The target is a phage tail terminator family protein from Veillonella.

Target sequence: MIGTAEIIKALTVNVRNILNVKVNDSDIEEGFDRPSFFIDIEEIDDSELTTEYYYDTYHLELYYFATDSKIGFKELLEVRQKLRELFSSRIETEEGFGITFDEVTHFINKEDKVLHTTFDVLAVQRIPDNGDEPMIEELEVNIK

Starting minibinder: NLKVTLQIIDRNGKVSQMRIPLMQLLYFEGNESLSEAAREAYEIIVESGAEDENDVTIKIKFKR

Here is the predicted structure of the unmutated complex.
């Protein structure tokens, strides 16, 4: 099963690989270095999809602190564009679990020179059991 | 970003329904039959050219 730690690790790796910028540890309360990222967990909604799958939604926020706290608007726009590419790409955990993004929204705090990106990560995982793997009998797609 | 309505009917006949982003269909793992059905649905929707204004519904029923 994949949980919070595996998801955050995959996000951290991919954010660092695209931008080559430090991703701060959640233990740091104040004074993040610049430039840097910080990934925050706002909420986790646990749910189930039938008796066969867990369907969990992680509500996350990614902060990017621009290099200069006084001059950085162009930098923030460039980072936002690179993040758009990240959120459009396929990301997997080390375990091979695919991460699906939803509800991606960017907000620029011009005063503090911080880019805020809120997004959802959807984790759909089979509920563990000892029974046989059930088969699909019917698939129907309706497009109006 | 296109969202679709997914309805699943499990082996006991219980119905669950949710709206998901289209890309989620590529990540139903842990059940080969379901993964294949979800990928087939994805291909059908992409080939149709459906967009945000379309109302897309997928029904998947597990065999008893």
């Amino acid at each position: 099963m994949i949980g919070t730690a595996e998801i955050i690790k995959a996000l951290t790796v991919n954010v660092r690989n695209i931008l080559n910028v430090k991703v701060n540890d959640s233990d740091i309360e104040e004074g993040f270095d610049r430039p840097s990222f910080f990934i925050d967990i706002e909420e986790i909604d646990d749910s189930e999809l039938t008796t066969e799958y867990y369907y969990d939604t992680y509500h996350l926020e990614l902060y990017y602190f621009a290099t200069d706290s006084k001059i950085g608007f162009k930098e923030l726009l460039e980072v936002r564009q690179k993040l758009r590419e990240l959120f459009s790409s396929r990301i997997e955990t080390e375990e091979g679990f695919g991460i699906t993004f939803d509800e991606v929204t960017h907000f620029i705090n011009k005063e503090d020179k911080v880019l805020h990106t809120t997004f959802d990560v959807l984790a759909v995982q089979r509920i563990p059991d000892n029974g046989d793997e059930p088969m699909i009998e019917e698939l129907e797609v309706n497009i109006k | 970003n296109l969202k679709v309505t997914l309805q699943i009917i499990d082996r006991n006949g219980k119905v669950s329904q949710m709206r998901i982003p289209l890309m989620q269909l590529l990540y139903f793992e842990g059940n080969e039959s379901l993964s294949e059905a979800a990928r087939e649905a994805y291909e059908i929707i992409v080939e149709s050219g459906a967009e945000d204004e379309n109302d897309v519904t997928i029904k998947i029923k597990f065999k008893r």

All structures and outcomes below were predicted by computer and judged at the binding interface, not measured.

## Variant 1: D10A, Q24Y

The binder's D10, in strand 1, touched the target's T50 and hydrogen-bonded to T51; Q24, in helix 1, hydrogen-bonded to target T100 and touched V124. Swapping both was predicted to weaken binding. No reliable binding arrangement emerged, so lost hydrogen bonds are only a possible cause.

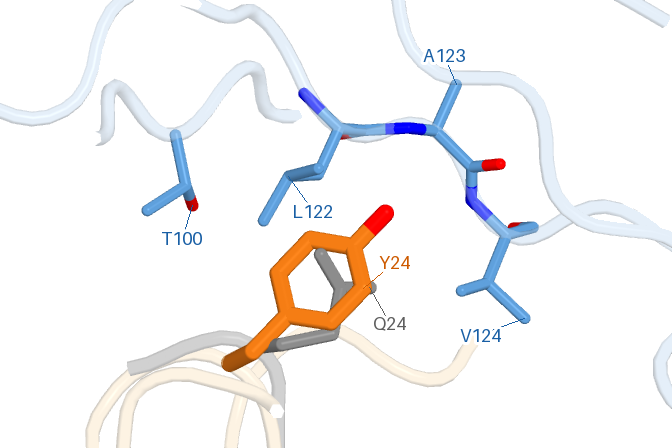
Q24Y near target T100, L122 and V124, with the old side chain gray, the new one orange and target residues blue. Throughout, dashed lines are the polar contacts of just the one model drawn; some don't hold up in repeat predictions, and the text doesn't count them.

## Variant 2: E29P, K63E

Both binder loop residues made backbone hydrogen bonds, E29 to target Y53 and K63 to M135. The variant was predicted to bind better and became the current lead. Both bonds survived, and P29 added contact with target F97. Proline may have steadied the loop, though either swap could be responsible.

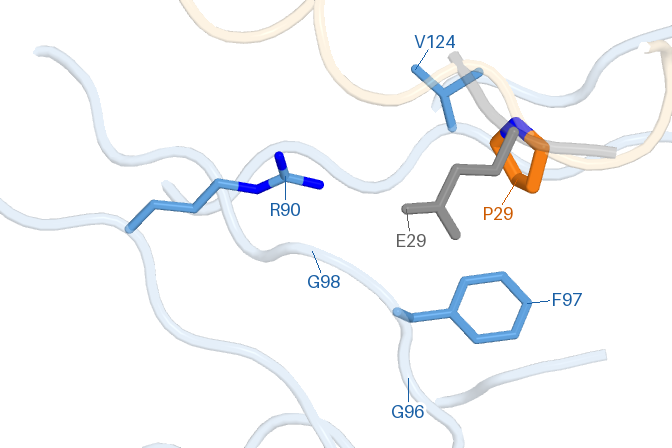
E29P near target F97, G98 and V124.

## Variant 3: N31V, K59Q

In a binder loop, N31 touched target E133 and hydrogen-bonded to the backbone of P134; K59, in strand 3, paired backbones with target E140. This variant came out behind in the prediction. Q59 kept the pairing. V31 lay against target Y53, R126 and P134, but its side chain cannot hydrogen-bond, and binder P29 and S33 also lost bonds, suggesting a disturbed loop.

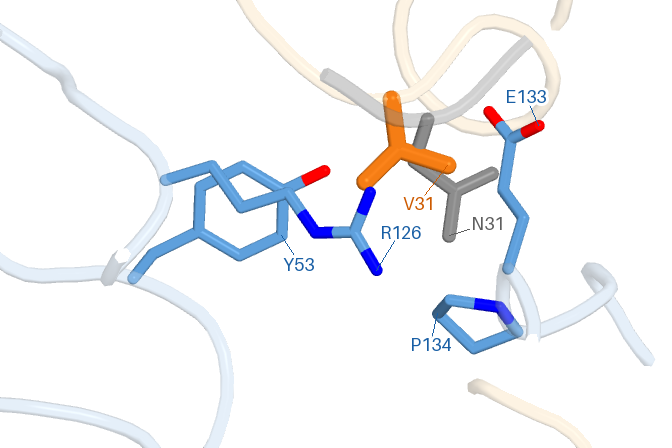
N31V among target Y53, R126, E133 and P134.

## Variant 4: N54L, F62I

The binder's loop residue N54 hydrogen-bonded to the backbone of target K144, while F62, in strand 3, rested on P134 and I136. Predicted binding was worse. L54 found no lasting partner and I62 reached only P134, so each swap gave up a potentially useful contact.

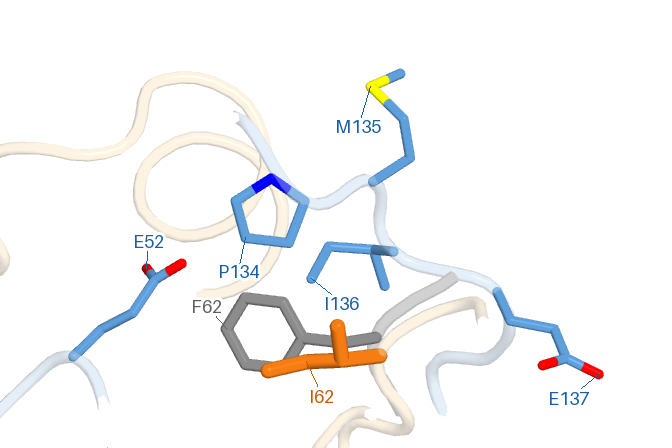
F62I beside target P134 and I136.

## Variant 5: L34Y, I60D, F62Y

Binder L34, in helix 2, and I60 and F62, in strand 3, all touched target I136, and respectively Y53, L139 and P134. The three swaps left the variant behind in the prediction. Y34 met target R126 and I136, but D60 and Y62 held no consistent contact. Aspartate probably suited this hydrophobic patch poorly.

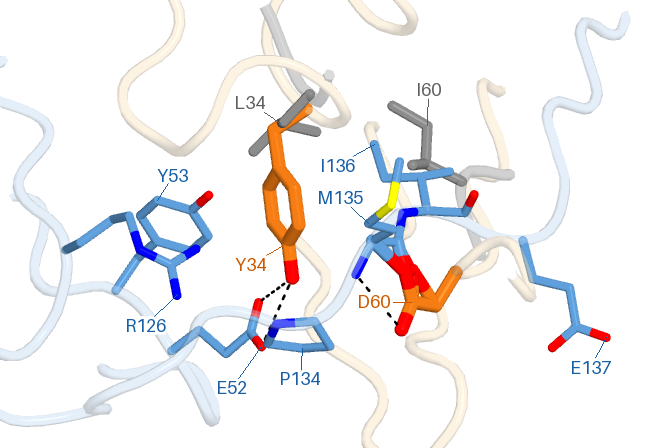
I60D and L34Y near target Y53, R126 and I136, with the old binder overlaid on the new pose.

## Variant 6: D55E

In the binder's strand 3, D55 paired backbones with target K144. Lengthening it left predicted binding about the same, and the current lead stayed. E55 added a salt bridge to K144, perhaps worth little at the flexible end of the target chain.

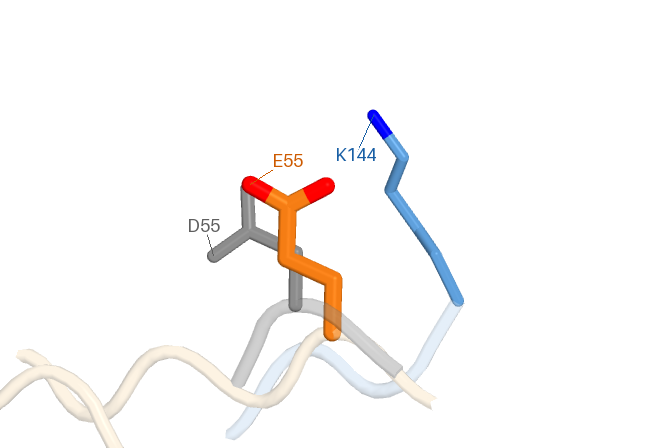
D55E beside target K144.

## Variant 7: L26V, A37P, F62I

Binder L26, in helix 1, grazed target R90; A37, in helix 2, touched I136; and F62 covered P134 and I136. The variant was predicted to bind worse. V26 drifted out of contact and I62 again missed I136. P37 reached target L139 as well as I136, but proline may have strained the helix.

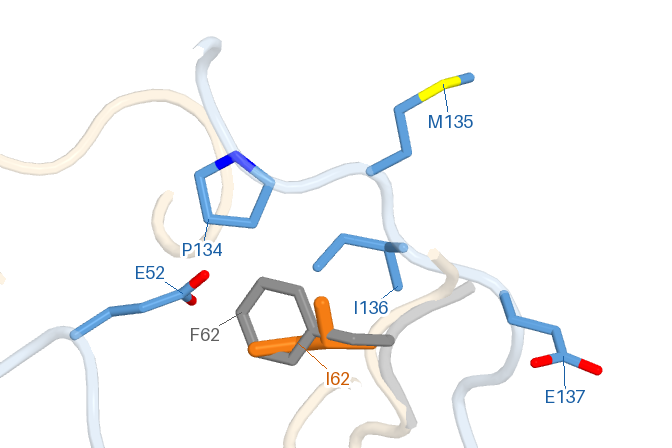
F62I next to target P134, M135 and I136.

## Variant 8: E32G

At the start of the binder's helix 2, E32 only brushed target E133. The prediction was essentially level, so the swap was not kept. G32 made a backbone hydrogen bond to E133 while neighboring binder contacts rearranged. The glutamate side chain seemed dispensable.

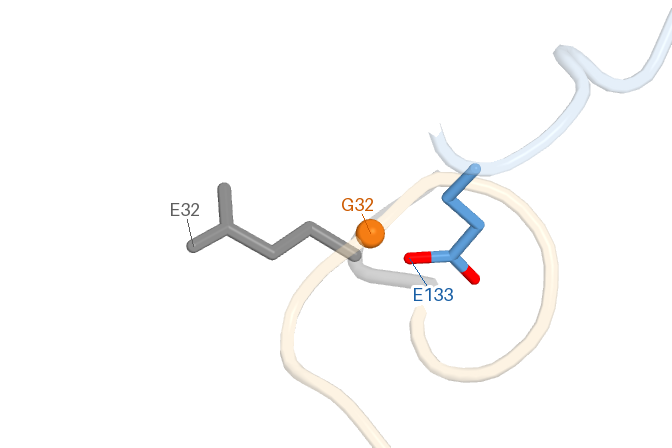
E32G beside target E133.

## Variant 9: N31R, F62W, E63I

Binder N31 contacted target E133 and P134, F62 lay on P134 and I136, and E63 paired with M135. Together the swaps came out behind in the prediction. W62 and I63 touched more of the target, and R31 formed a salt bridge with target D129. However, R31 also approached the like-charged target R126, and binder S33 lost its hydrogen bond to I136; these costs may have outweighed the gains.

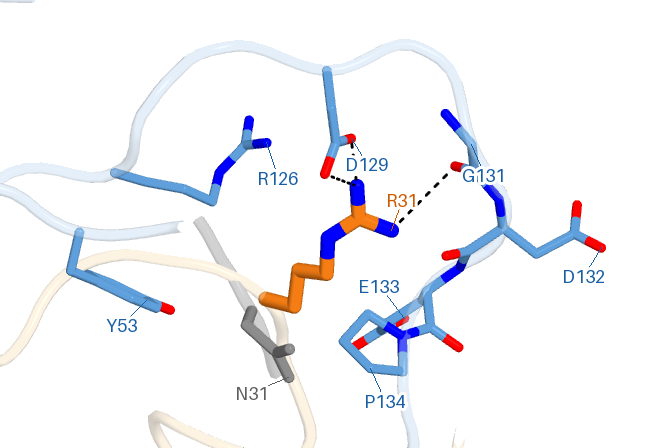
R31 replacing N31 near target R126, D129 and E133.

## Variant 10: S16G, D55E, K59H

Binder S16, in strand 2, touched target T50, while D55 and K59 paired backbones with K144 and E140. This combination came out ahead in the prediction and became the current lead. G16 made little contact and E55 kept only its pairing. H59 additionally lay against target E140 and hydrogen-bonded to N142, plausibly reinforcing the paired strands, although its effect was not isolated.

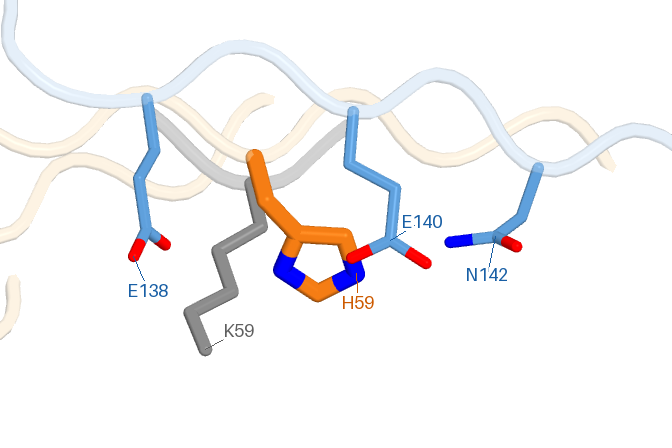
K59H near target E138, E140 and N142.

## Variant 11: E63Y

Near the binder's C-terminus, E63 paired with target M135 and touched E137. With tyrosine, the design was predicted to bind worse. Y63 kept these contacts and added target I136, so local packing did not explain the result. Binder N31 lost hydrogen bonds to target E133 and P134, a possible indirect cost.

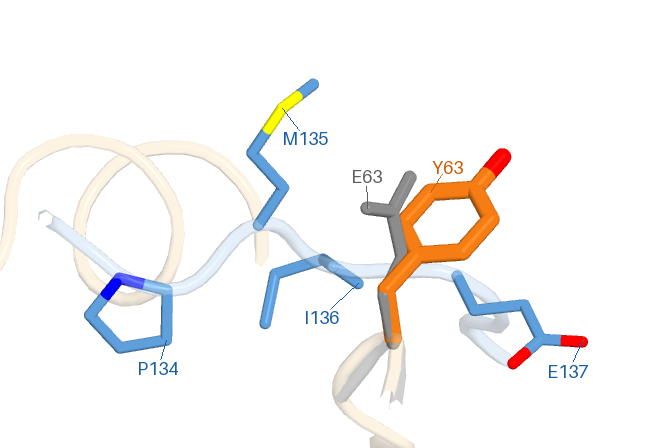
E63Y alongside target M135, I136 and E137.

## Variant 12: R11I

The binder's loop residue R11 formed a salt bridge with target E52, hydrogen-bonded to the backbone of D132 and touched P134, though it sat near the positive R126. Isoleucine came out behind in the prediction. Only the P134 contact remained, suggesting that arginine's polar interactions outweighed any repulsion.

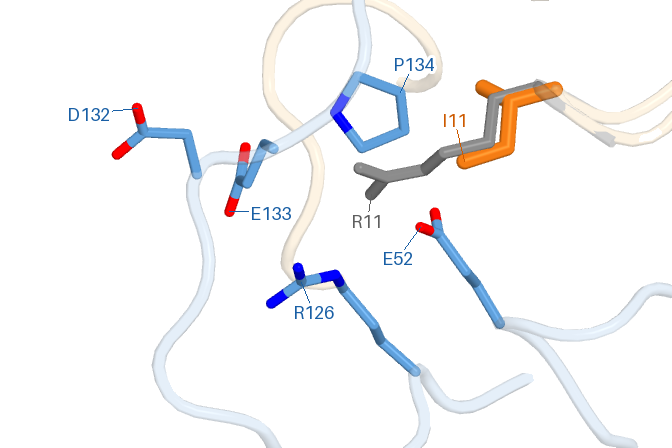
R11I among target E52, R126, D132 and P134.

## Variant 13: R11K, H59K

Binder R11 bridged to target E52, and the H59 side chain contacted E140 and N142. Two lysines made no clear difference to predicted binding and were not carried forward. K11 preserved the salt bridge, consistent with charge mattering there. K59 retained only backbone pairing, which cast doubt on histidine's importance.

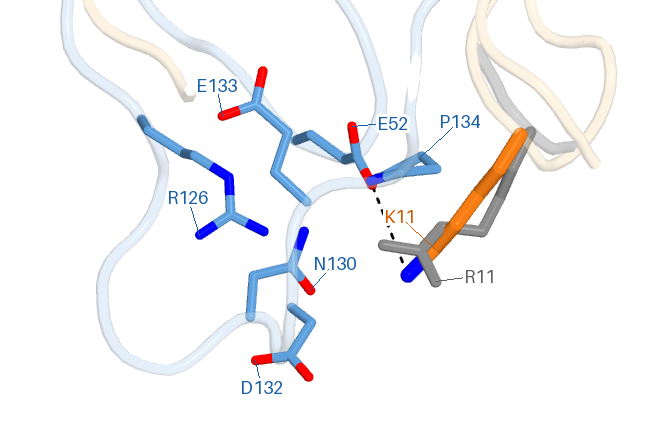
R11K near target E52, D132 and P134.

## Variant 14: L34T

From the binder's helix 2, L34 pressed against target Y53 and I136. This single swap was predicted to bind far better, giving a new current lead. T34 only skimmed Y53, P134 and I136, while binder I8 gained contact with target L49, and P21 shifted from D102 toward T100 and L122. The smaller side chain may have relieved crowding and let the binder settle differently.

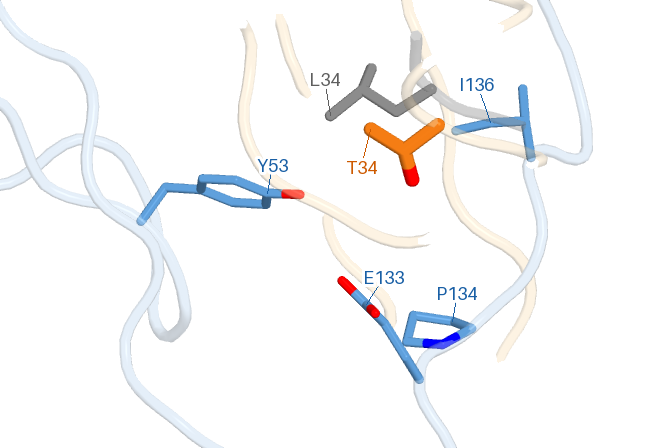
L34T near target Y53, P134 and I136.

## Variant 15: P29S, N31K, I58V

Binder P29 now hydrogen-bonded to target Y53 and nestled against V124, Q125 and R126. N31 bonded to the E133 and P134 backbones, and I58, in strand 3, grazed L139 through V141. The variant fell far behind in the prediction. S29 made only faint contact and K31 lost the P134 bond, whereas V58 changed little, pointing to the loop swaps as the likelier cause.

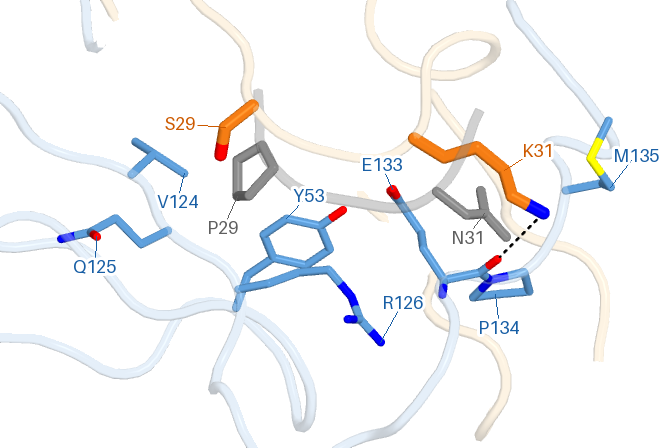
N31K and P29S near target Y53, V124, E133 and P134.

## Variant 16: M18F, Q24I, K61H

Binder M18, in strand 2, touched target L49, Y55, L122 and V124. Q24 hydrogen-bonded to G98 and T100, and K61, in strand 3, formed a salt bridge with E137. Predicted binding was far worse. F18 reached only L49, I24 traded hydrogen bonds for hydrophobic contact, and H61 lost the bridge. Any of these losses could have contributed.

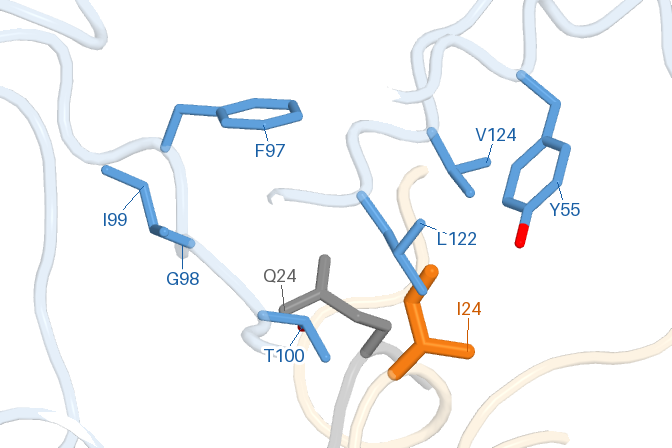
Q24I near target G98, T100, L122 and V124.

## Variant 17: R11A

Binder R11 still engaged target E52, D132 and P134. Trimming it to alanine was predicted to weaken binding. Like isoleucine, A11 touched only P134, strengthening the inference that this position benefited from a positive charge.

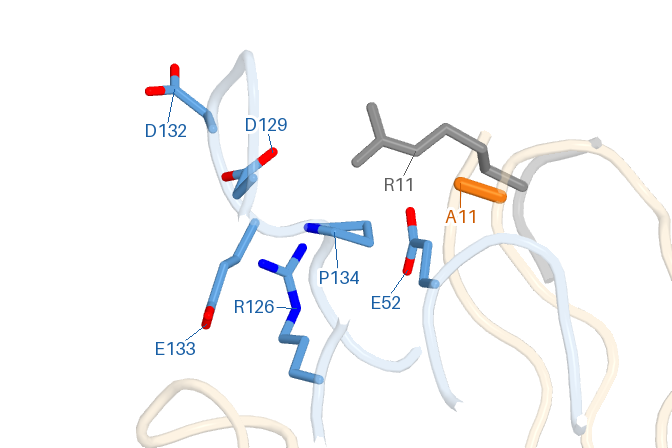
R11A near target E52, D132 and P134.

## Variant 18: T34Y

Binder T34 sat lightly against target Y53, P134 and I136. Tyrosine put the design far behind in the prediction. Y34 touched I136, but binder I8 and P21 lost their contacts with target L49 and L122, both gained with threonine. Bulk here again appeared to unseat distant parts of the interface.

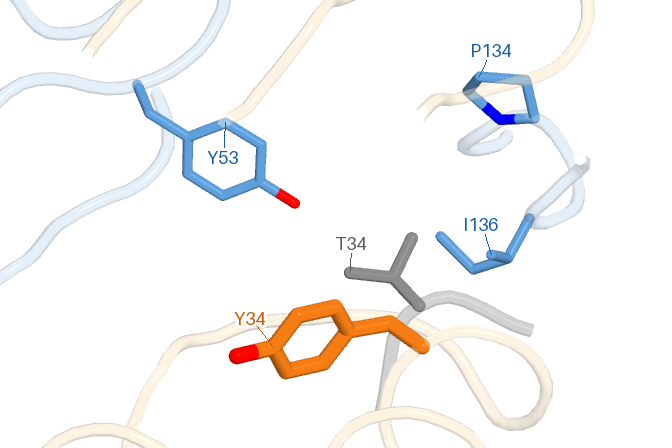
T34Y beside target Y53, P134 and I136.

## Variant 19: V56A, K61F, F62A

Along the binder's strand 3, V56 touched target I143, K61 bridged to E137, and F62 covered Y53, P134 and I136. The variant was predicted to bind worse. A56 scarcely reached the target, and A62 retained only P134. F61 lay on target E138 and E140 without a salt bridge, probably a poor match for this acidic stretch.

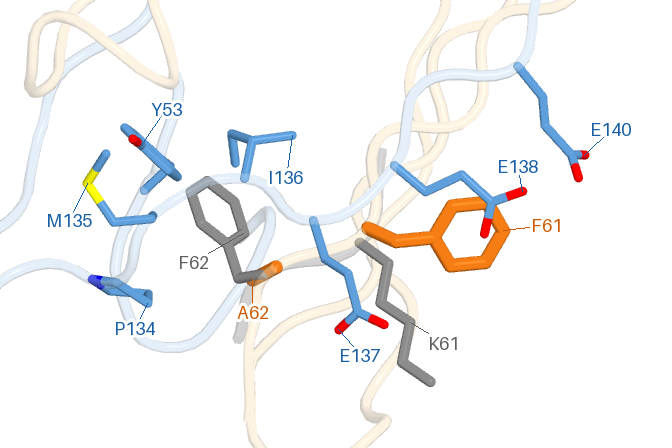
K61F and F62A near target P134, I136, E137 and E140.

## What the target wants

Variant 14 was the best overall and was predicted to bind far better than the starting design. It carried S16G, E29P, L34T, D55E, K59H and K63E.

Final sequence: NLKVTLQIIDRNGKVGQMRIPLMQLLYFPGNESTSEAAREAYEIIVESGAEDENEVTIHIKFER

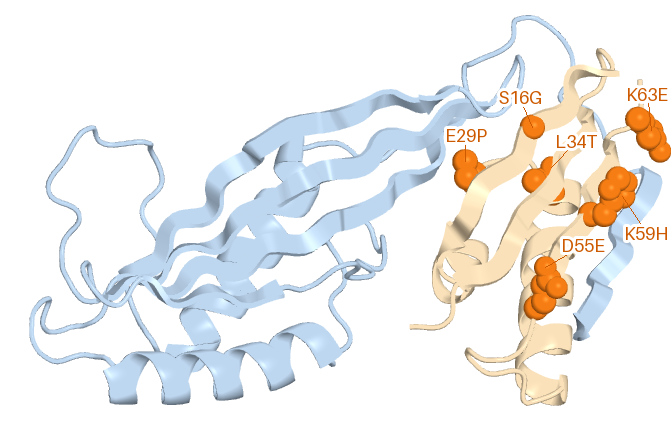
The final complex, with the target pale blue, the binder pale orange and changed side chains as orange spheres.

The predictions favor a binder whose strand 3 pairs with the target's backbone from M135 to K144, with hydrophobic V56, I60 and F62 covering target I143, L139, I136 and P134. On the target's other contact surface, they favor binder M18 against L49, Y55, L122 and V124, and P29 against Y53 and V124. Polar anchors complete the interface: binder D10 to target T51, Q24 to G98 and T100, N31 to E133 and P134, and K61 to E137. Most of these preferences rest on combined swaps and remain tentative.

Single swaps gave the clearest predicted guidance: a small residue such as threonine at binder position 34, a positive side chain at 11 facing target E52, and glutamate over tyrosine at 63. Positions 32 and 55 tolerated the changes tried. The predictions argue against bulk at 34, hydrophobic replacements for polar anchors, and adding contacts at one position at the expense of the fit elsewhere.